Researcher: A tyrosine, flanked by phenylalanines on a strand open to pairing, marks this site on a DUF4382 domain-containing protein from Vibrio. The binder is a 63-residue minibinder.

Target: MKYFLPMALVASLTGCMTLPHNASNTLSAPHGDGAIGITTKIIKVGSAYPCDTFSILMYEKIGAELAQEPETLRMTVYEDLEYVLFDNIKPGSYVVKEARCNVPRGIAVDGYKRYHSIEMSSEYTVKPNTLTLTDDLIFAAQETEKDFYFTVESSEEVSIYLEGLLTRSETINEEWNIETPKSQQL

Starting design: MSTSYFIENISGPSKLLTLEDYKKIAKKMDEALEKAGLPDKKYATLEIEYDGRTYRVIRIITN

Predicted starting complex, target first:
């Protein structure tokens, strides 16, 4: 039992940790893969602690099962960030299980993980040349230098709000198909 | 000294909350820990009722 655990952990870490999808606020012309949009509300008054990045972990559905390793959507925390976009997502369906608030490298949490986790229960459908706007909102706030709040909320109104933001901002190339979970059901 | 609150709705459909809502949930967390005689506990997890929903709150106090 102990003999097999180290090898499995090494393989998992190597395969998972090297290929995160990094966030952007714009999308150039579509190229065959899909994209995901996530709403953010980041309120910072001082230095960002305990977290300087956030991650969302999603598992591709492969038939009746889930991929063993997650795809990671990673974003750097910036003040007044309203949304993030992730390009180059392989078309498919993804089960989203976890959001992480990652502690900056070099700051120790005595004997504890280098991240704090919130469970998620979302599913993202990614289609070719399509930006999927999700119903998830990442909320993070640092009030003054004392209190930090982190949560993920899910609501049908989130993707509608995000669609309004993107229409107003002109940051998305016109050739993208834009879908919400609700429009994917119609 | 800083305090971090990680707040998760565990009771069903989400409702978009404001910073003021999260501050109220955090206050309830603090009050519950004080009543339990644990006001300075560095790492605590409680289920907090707020506005008809149950939230799992993790409070972490760091120096």
């Amino acid at each position: 039992m102990k003999y097999f655990l180290p090898m499995a952990l090494v393989a998992s870490l190597t395969g998972c940790m090297t290929l995160p999808h990094n966030a952007s606020n714009t999308l150039s012309a579509p190229h065959g893969d899909g994209a995901i949009g996530i709403t953010t509300k980041i309120i910072k008054v001082g230095s960002a602690y305990p977290c300087d990045t956030f991650s969302i972990l999603m598992y591709e559905k492969i038939g009746a099962e889930l991929a063993q390793e997650p795809e990671t959507l990673r974003m750097t925390v910036y003040e007044d960030l309203e949304y993030v976009l992730f390009d180059n997502i392989k078309p498919g369906s993804y089960v989203v299980k976890e959001a992480r608030c990652n502690v900056p490298r070099g700051i120790a949490v005595d004997g504890y993980k280098r991240y704090h986790s919130i469970e998620m229960s979302s599913e993202y459908t990614v289609k070719p040349n399509t930006l999927t706007l999700t119903d998830d909102l990442i909320f993070a706030a640092q009030e003054t230098e004392k209190d930090f709040y982190f949560t993920v909320e899910s609501s049908e109104e989130v993707s509608i709000y995000l669609e309004g933001l993107l229409t107003r901002s002109e940051t998305i190339n016109e050739e993208w198909n834009i879908e919400t979970p609700k429009s994917q059901q119609l | 000294m800083s305090t971090s609150y990680f707040i998760e709705n565990i009771s069903g459909p989400s409702k978009l909350l404001t910073l003021e809502d999260y501050k109220k949930i955090a206050k309830k967390m603090d009050e519950a820990l004080e009543k339990a005689g644990l006001p300075d506990k560095k790492y605590a997890t409680l289920e907090i009722e707020y506005d008809g929903r149950t939230y799992r709150v993790i409070r972490i106090i760091t120096n």

How do they meet?

Modeller: All structures and binding changes here come from computation, not observation. The binder's first strand pairs with the target strand around that tyrosine, Y149, and its first helix lies over target F139 and Y149.

Researcher: The first candidate is E8Y. Binder E8, on the first strand, rests against target I118 and the like-charged E119. What happens?

Modeller: Predicted affinity falls, and no reliable binding mode emerges. Relieving the repulsion sounds helpful, but a ring may fit poorly here.

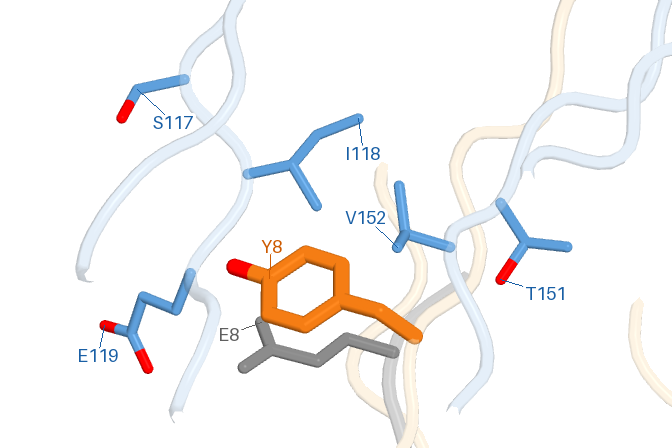
E8Y near target I118 and E119, with the old side chain gray, the new one orange and target residues blue. Only one of the repeated predictions is pictured each time, with dashes for its possible hydrogen bonds; the text follows the consensus of the predictions, so the two can differ.

Researcher: What about T3F with K23Y? Binder T3 pairs its backbone with target K146 and F148, while K23, in the helix, lies on target Y149 and forms a salt bridge with E143.

Modeller: That is a large predicted loss, with the binder's position uncertain. Losing the bridge could matter, but the changes cannot be separated.

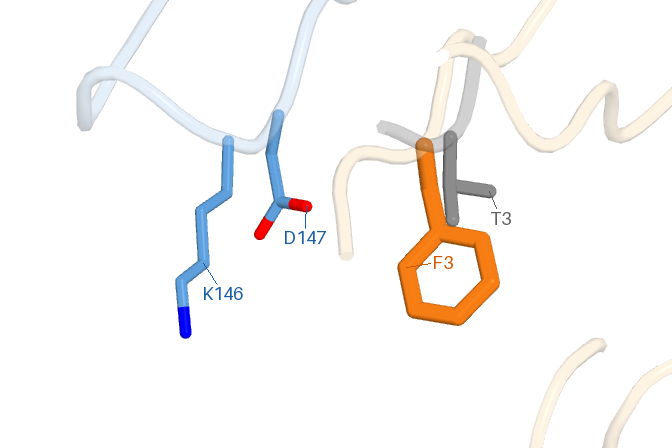
T3F beside target K146 and D147.

Researcher: And Y22I? This helix tyrosine contacts target F139, Y149 and T151 and hydrogen-bonds to E153.

Modeller: It comes out ahead in the prediction and becomes the best design so far. I22 keeps F139 and Y149 but gives up the rest, and binder L17 now meets target E153. A compact hydrophobic group may let the neighbors settle better.

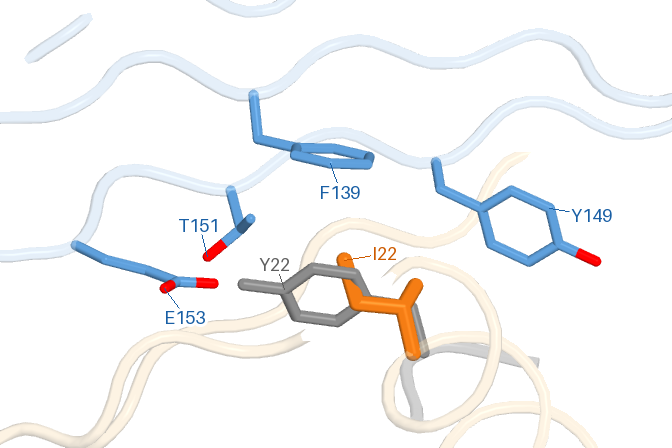
Y22I among target F139, Y149, T151 and E153.

Researcher: On that background, K15Y with A26F? Binder K15, in a loop, grazes target E153, and A26, in the helix, sits on Y149.

Modeller: The pair ranks far lower, without a trustworthy pose. A ring replacing alanine could crowd Y149, though K15Y may also contribute.

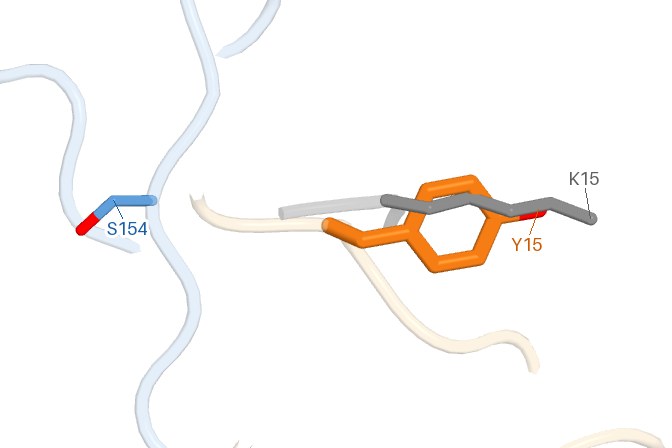
K15Y near target S154, overlaid on the earlier design's pose.

Researcher: How does T3D fare, where threonine pairs with the backbone of target K146 and F148?

Modeller: It gives a predicted loss. The pairing survives, but the new carboxylate lies near target D147, so repulsion is the likely cost.

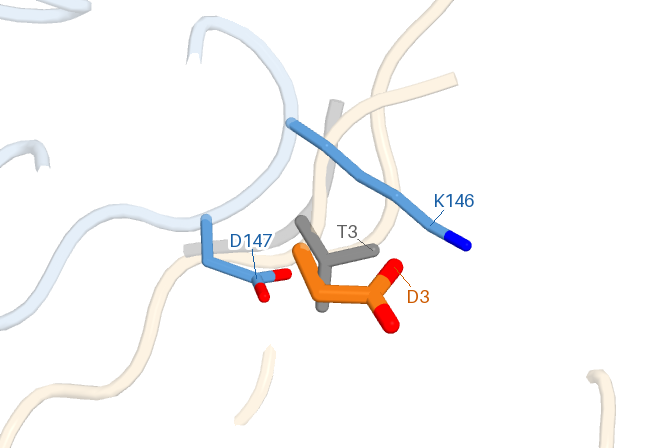
T3D beside target K146 and D147.

Researcher: Take S14E with K23E. Binder S14, in the loop, touches target S154 and hydrogen-bonds to its backbone; K23 has its contacts with E143 and Y149.

Modeller: Predicted affinity falls sharply, and the complex is uncertain. E23 would face E143 with like charge, a plausible cause, but S14E cannot be excluded.

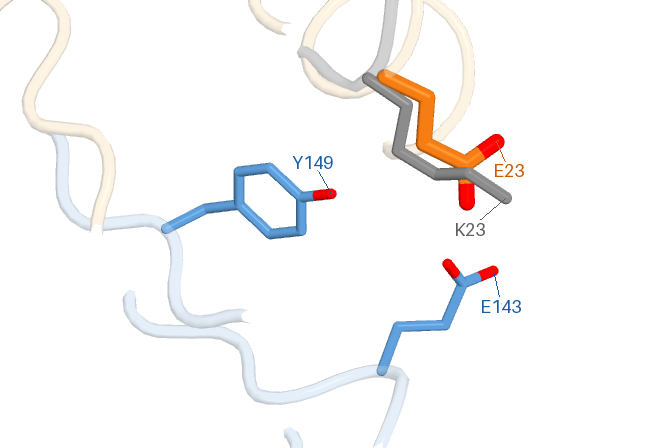
K23E near target E143 and Y149, overlaid on the earlier design's pose.

Researcher: What of Y43E, on the binder's second strand? The tyrosine only brushes target D110.

Modeller: This candidate ranks higher and is carried forward. E43 forms a salt bridge with target K113, which probably offers more than the ring's glancing contact.

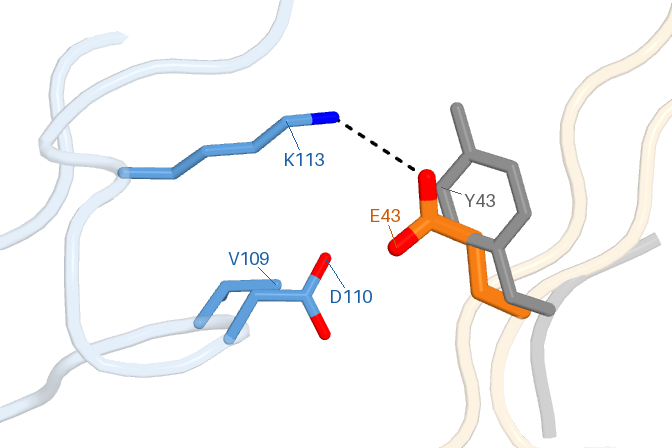
Y43E near target V109, D110 and K113.

Researcher: Does S14T alone matter, given the serine's hydrogen bond to target S154?

Modeller: The prediction is about level, so serine stays. T14 lacks that bond and merely skims target S154 and S155, suggesting the bond is dispensable.

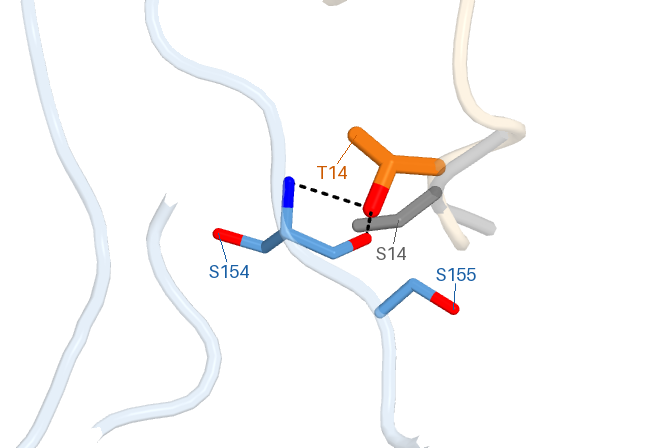
S14T beside target S154 and S155.

Researcher: And I22A, where the binder's isoleucine lies against target F139 and Y149?

Modeller: It comes out behind in the prediction. Alanine still touches Y149 but no longer reaches F139. The position seems to need moderate hydrophobic bulk.

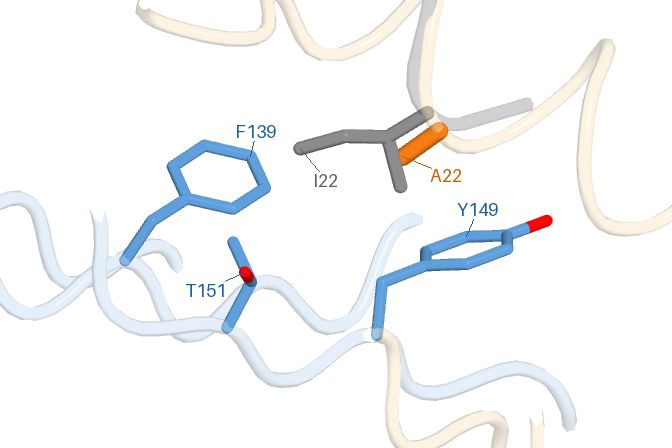
I22A facing target F139, Y149 and T151.

Researcher: Suppose S14T comes with N9P. Binder N9, on the first strand, has no stable partner on the target, and S14 bonds to S154.

Modeller: Together they bring a predicted gain, and both enter the best design so far. P9 lightly touches target V152, as T14 does S154. Since S14T alone is neutral, proline probably matters, perhaps by restraining the backbone, though the two could cooperate.

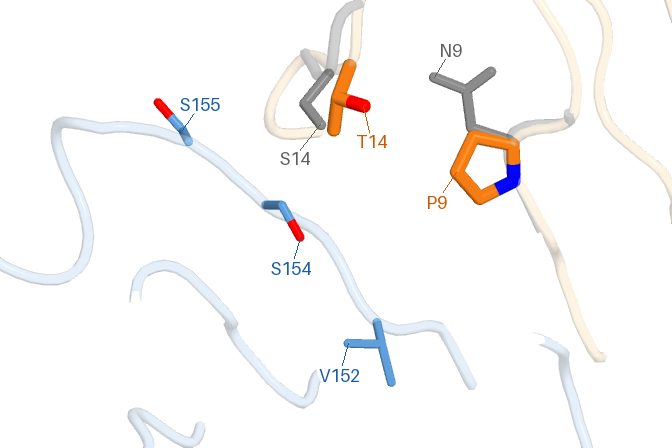
N9P and S14T near target V152, S154 and S155.

Researcher: What does I58H do? That residue, on the binder's third strand, just grazes target S117.

Modeller: Predicted affinity is essentially unchanged, and isoleucine stays. Histidine makes no lasting contact, so the position appears peripheral.

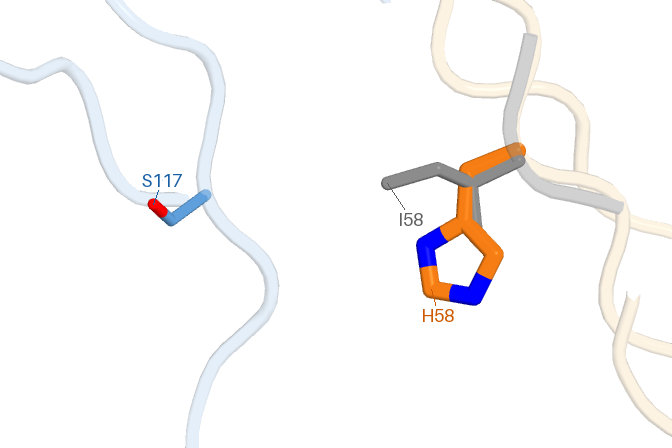
I58H near target S117.

Researcher: And P9R, replacing the proline that brushes target V152?

Modeller: It ranks lower. Arginine finds no steady partner and, like the original asparagine, lacks proline's rigidity, which fits a role for backbone shape.

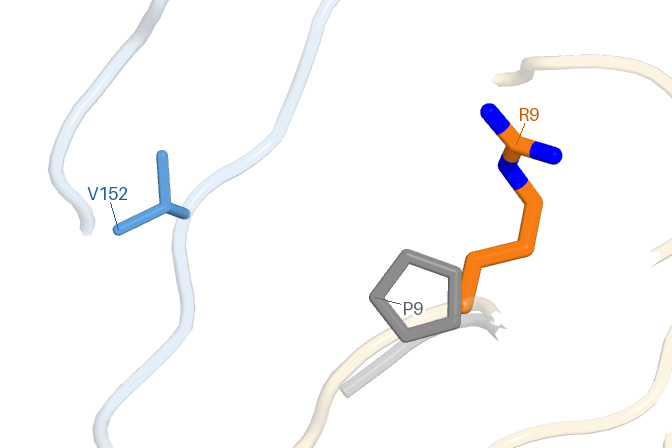
P9R near target V152.

Researcher: How about I60E? Binder I60, on the third strand, leans on target H116.

Modeller: The predicted loss is large, although E60 keeps that contact and adds a hydrogen bond to H116. The bond probably cannot repay stripping water from a carboxylate.

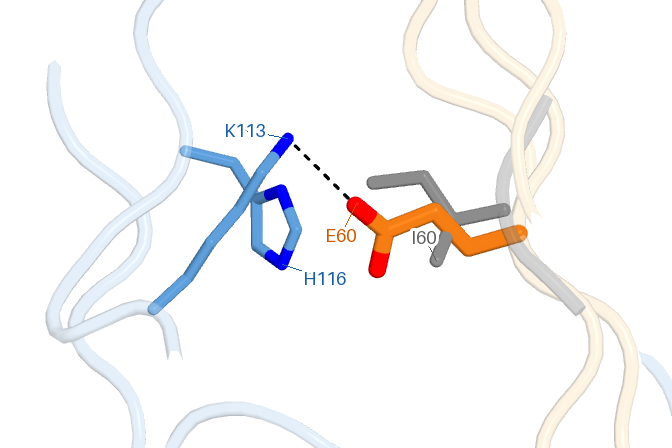
I60E near target K113 and H116.

Researcher: Then I48L with I60T? Binder I48, on the second strand, has no regular target contact, while I60 rests on H116.

Modeller: Predicted affinity falls. L48 also stays clear of the target, and T60 scarcely reaches H116. Reduced hydrophobic cover would fit both changes at position 60, but I48L could affect the binder's own fold.

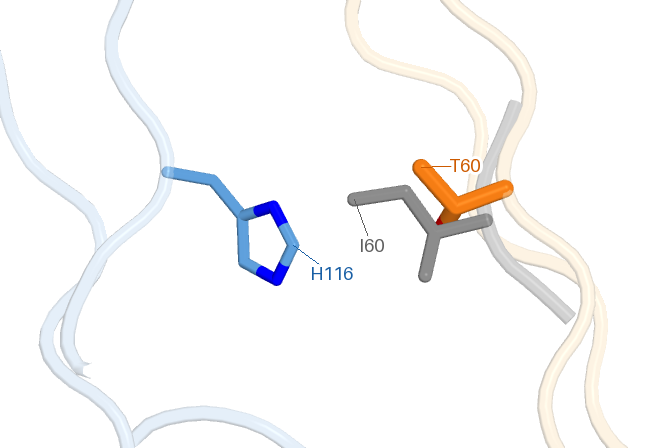
I60T beside target H116.

Researcher: What about I7V with L17M? Binder I7 hydrogen-bonds through its backbone to target F150 and T151, and L17, in the loop, rests against E153.

Modeller: They come out far behind in the prediction. V7 keeps those bonds, while M17 touches target T151 and E153 and adds a backbone hydrogen bond to E153. The contacts do not explain the loss or show which change causes it.

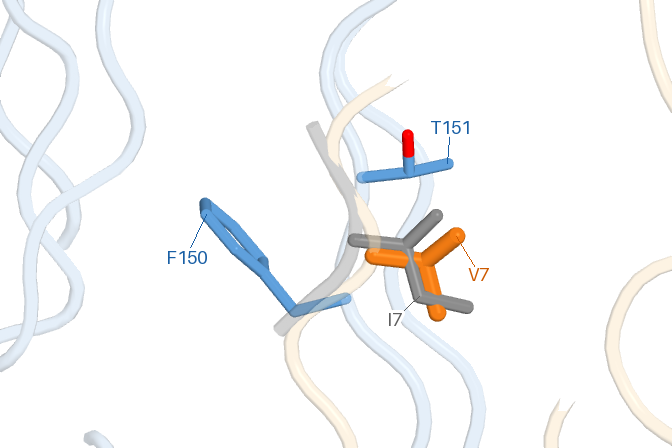
I7V beside target F150 and T151.

Researcher: Which design is best overall?

Modeller: The one carrying N9P, S14T, Y22I and Y43E. It ranks far higher than the start, with a confidently predicted interface.

Final design: MSTSYFIEPISGPTKLLTLEDIKKIAKKMDEALEKAGLPDKKEATLEIEYDGRTYRVIRIITN

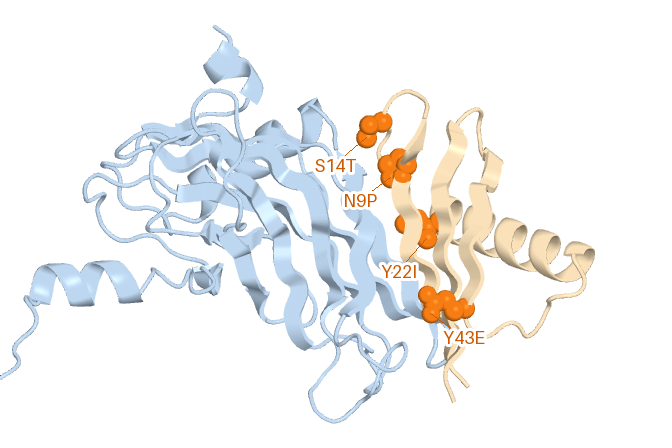
The final complex, with the target pale blue, the binder pale orange and changed side chains as orange spheres.

Researcher: What does this target want from a binder?

Modeller: The predictions favor an interface built on strand pairing, from binder T3, Y5 and I7 to the target stretch from K146 to T151, with binder F6 nestled among target C101, H116, F148 and F150. Over target F139 and Y149 lie binder L19 and a medium hydrophobic side chain at 22, where isoleucine outranks tyrosine and alanine. Binder A26 sits close on Y149, and I60 covers H116.

Charges are best matched: binder K23 and R56 bridge to target E143 and E119 in the final model, and glutamate is favored at 43, although its bridge to target K113 is not among that model's contacts. Proline is preferred at 9, while 14 accepts serine or threonine.

The predictions argue against acids at binder positions 3 and 60 and tyrosine at 8. Less certainly, since those changes come in pairs, they discourage replacing K23, enlarging A26, or altering I7 and L17 together. An added hydrogen bond does not by itself promise a predicted gain.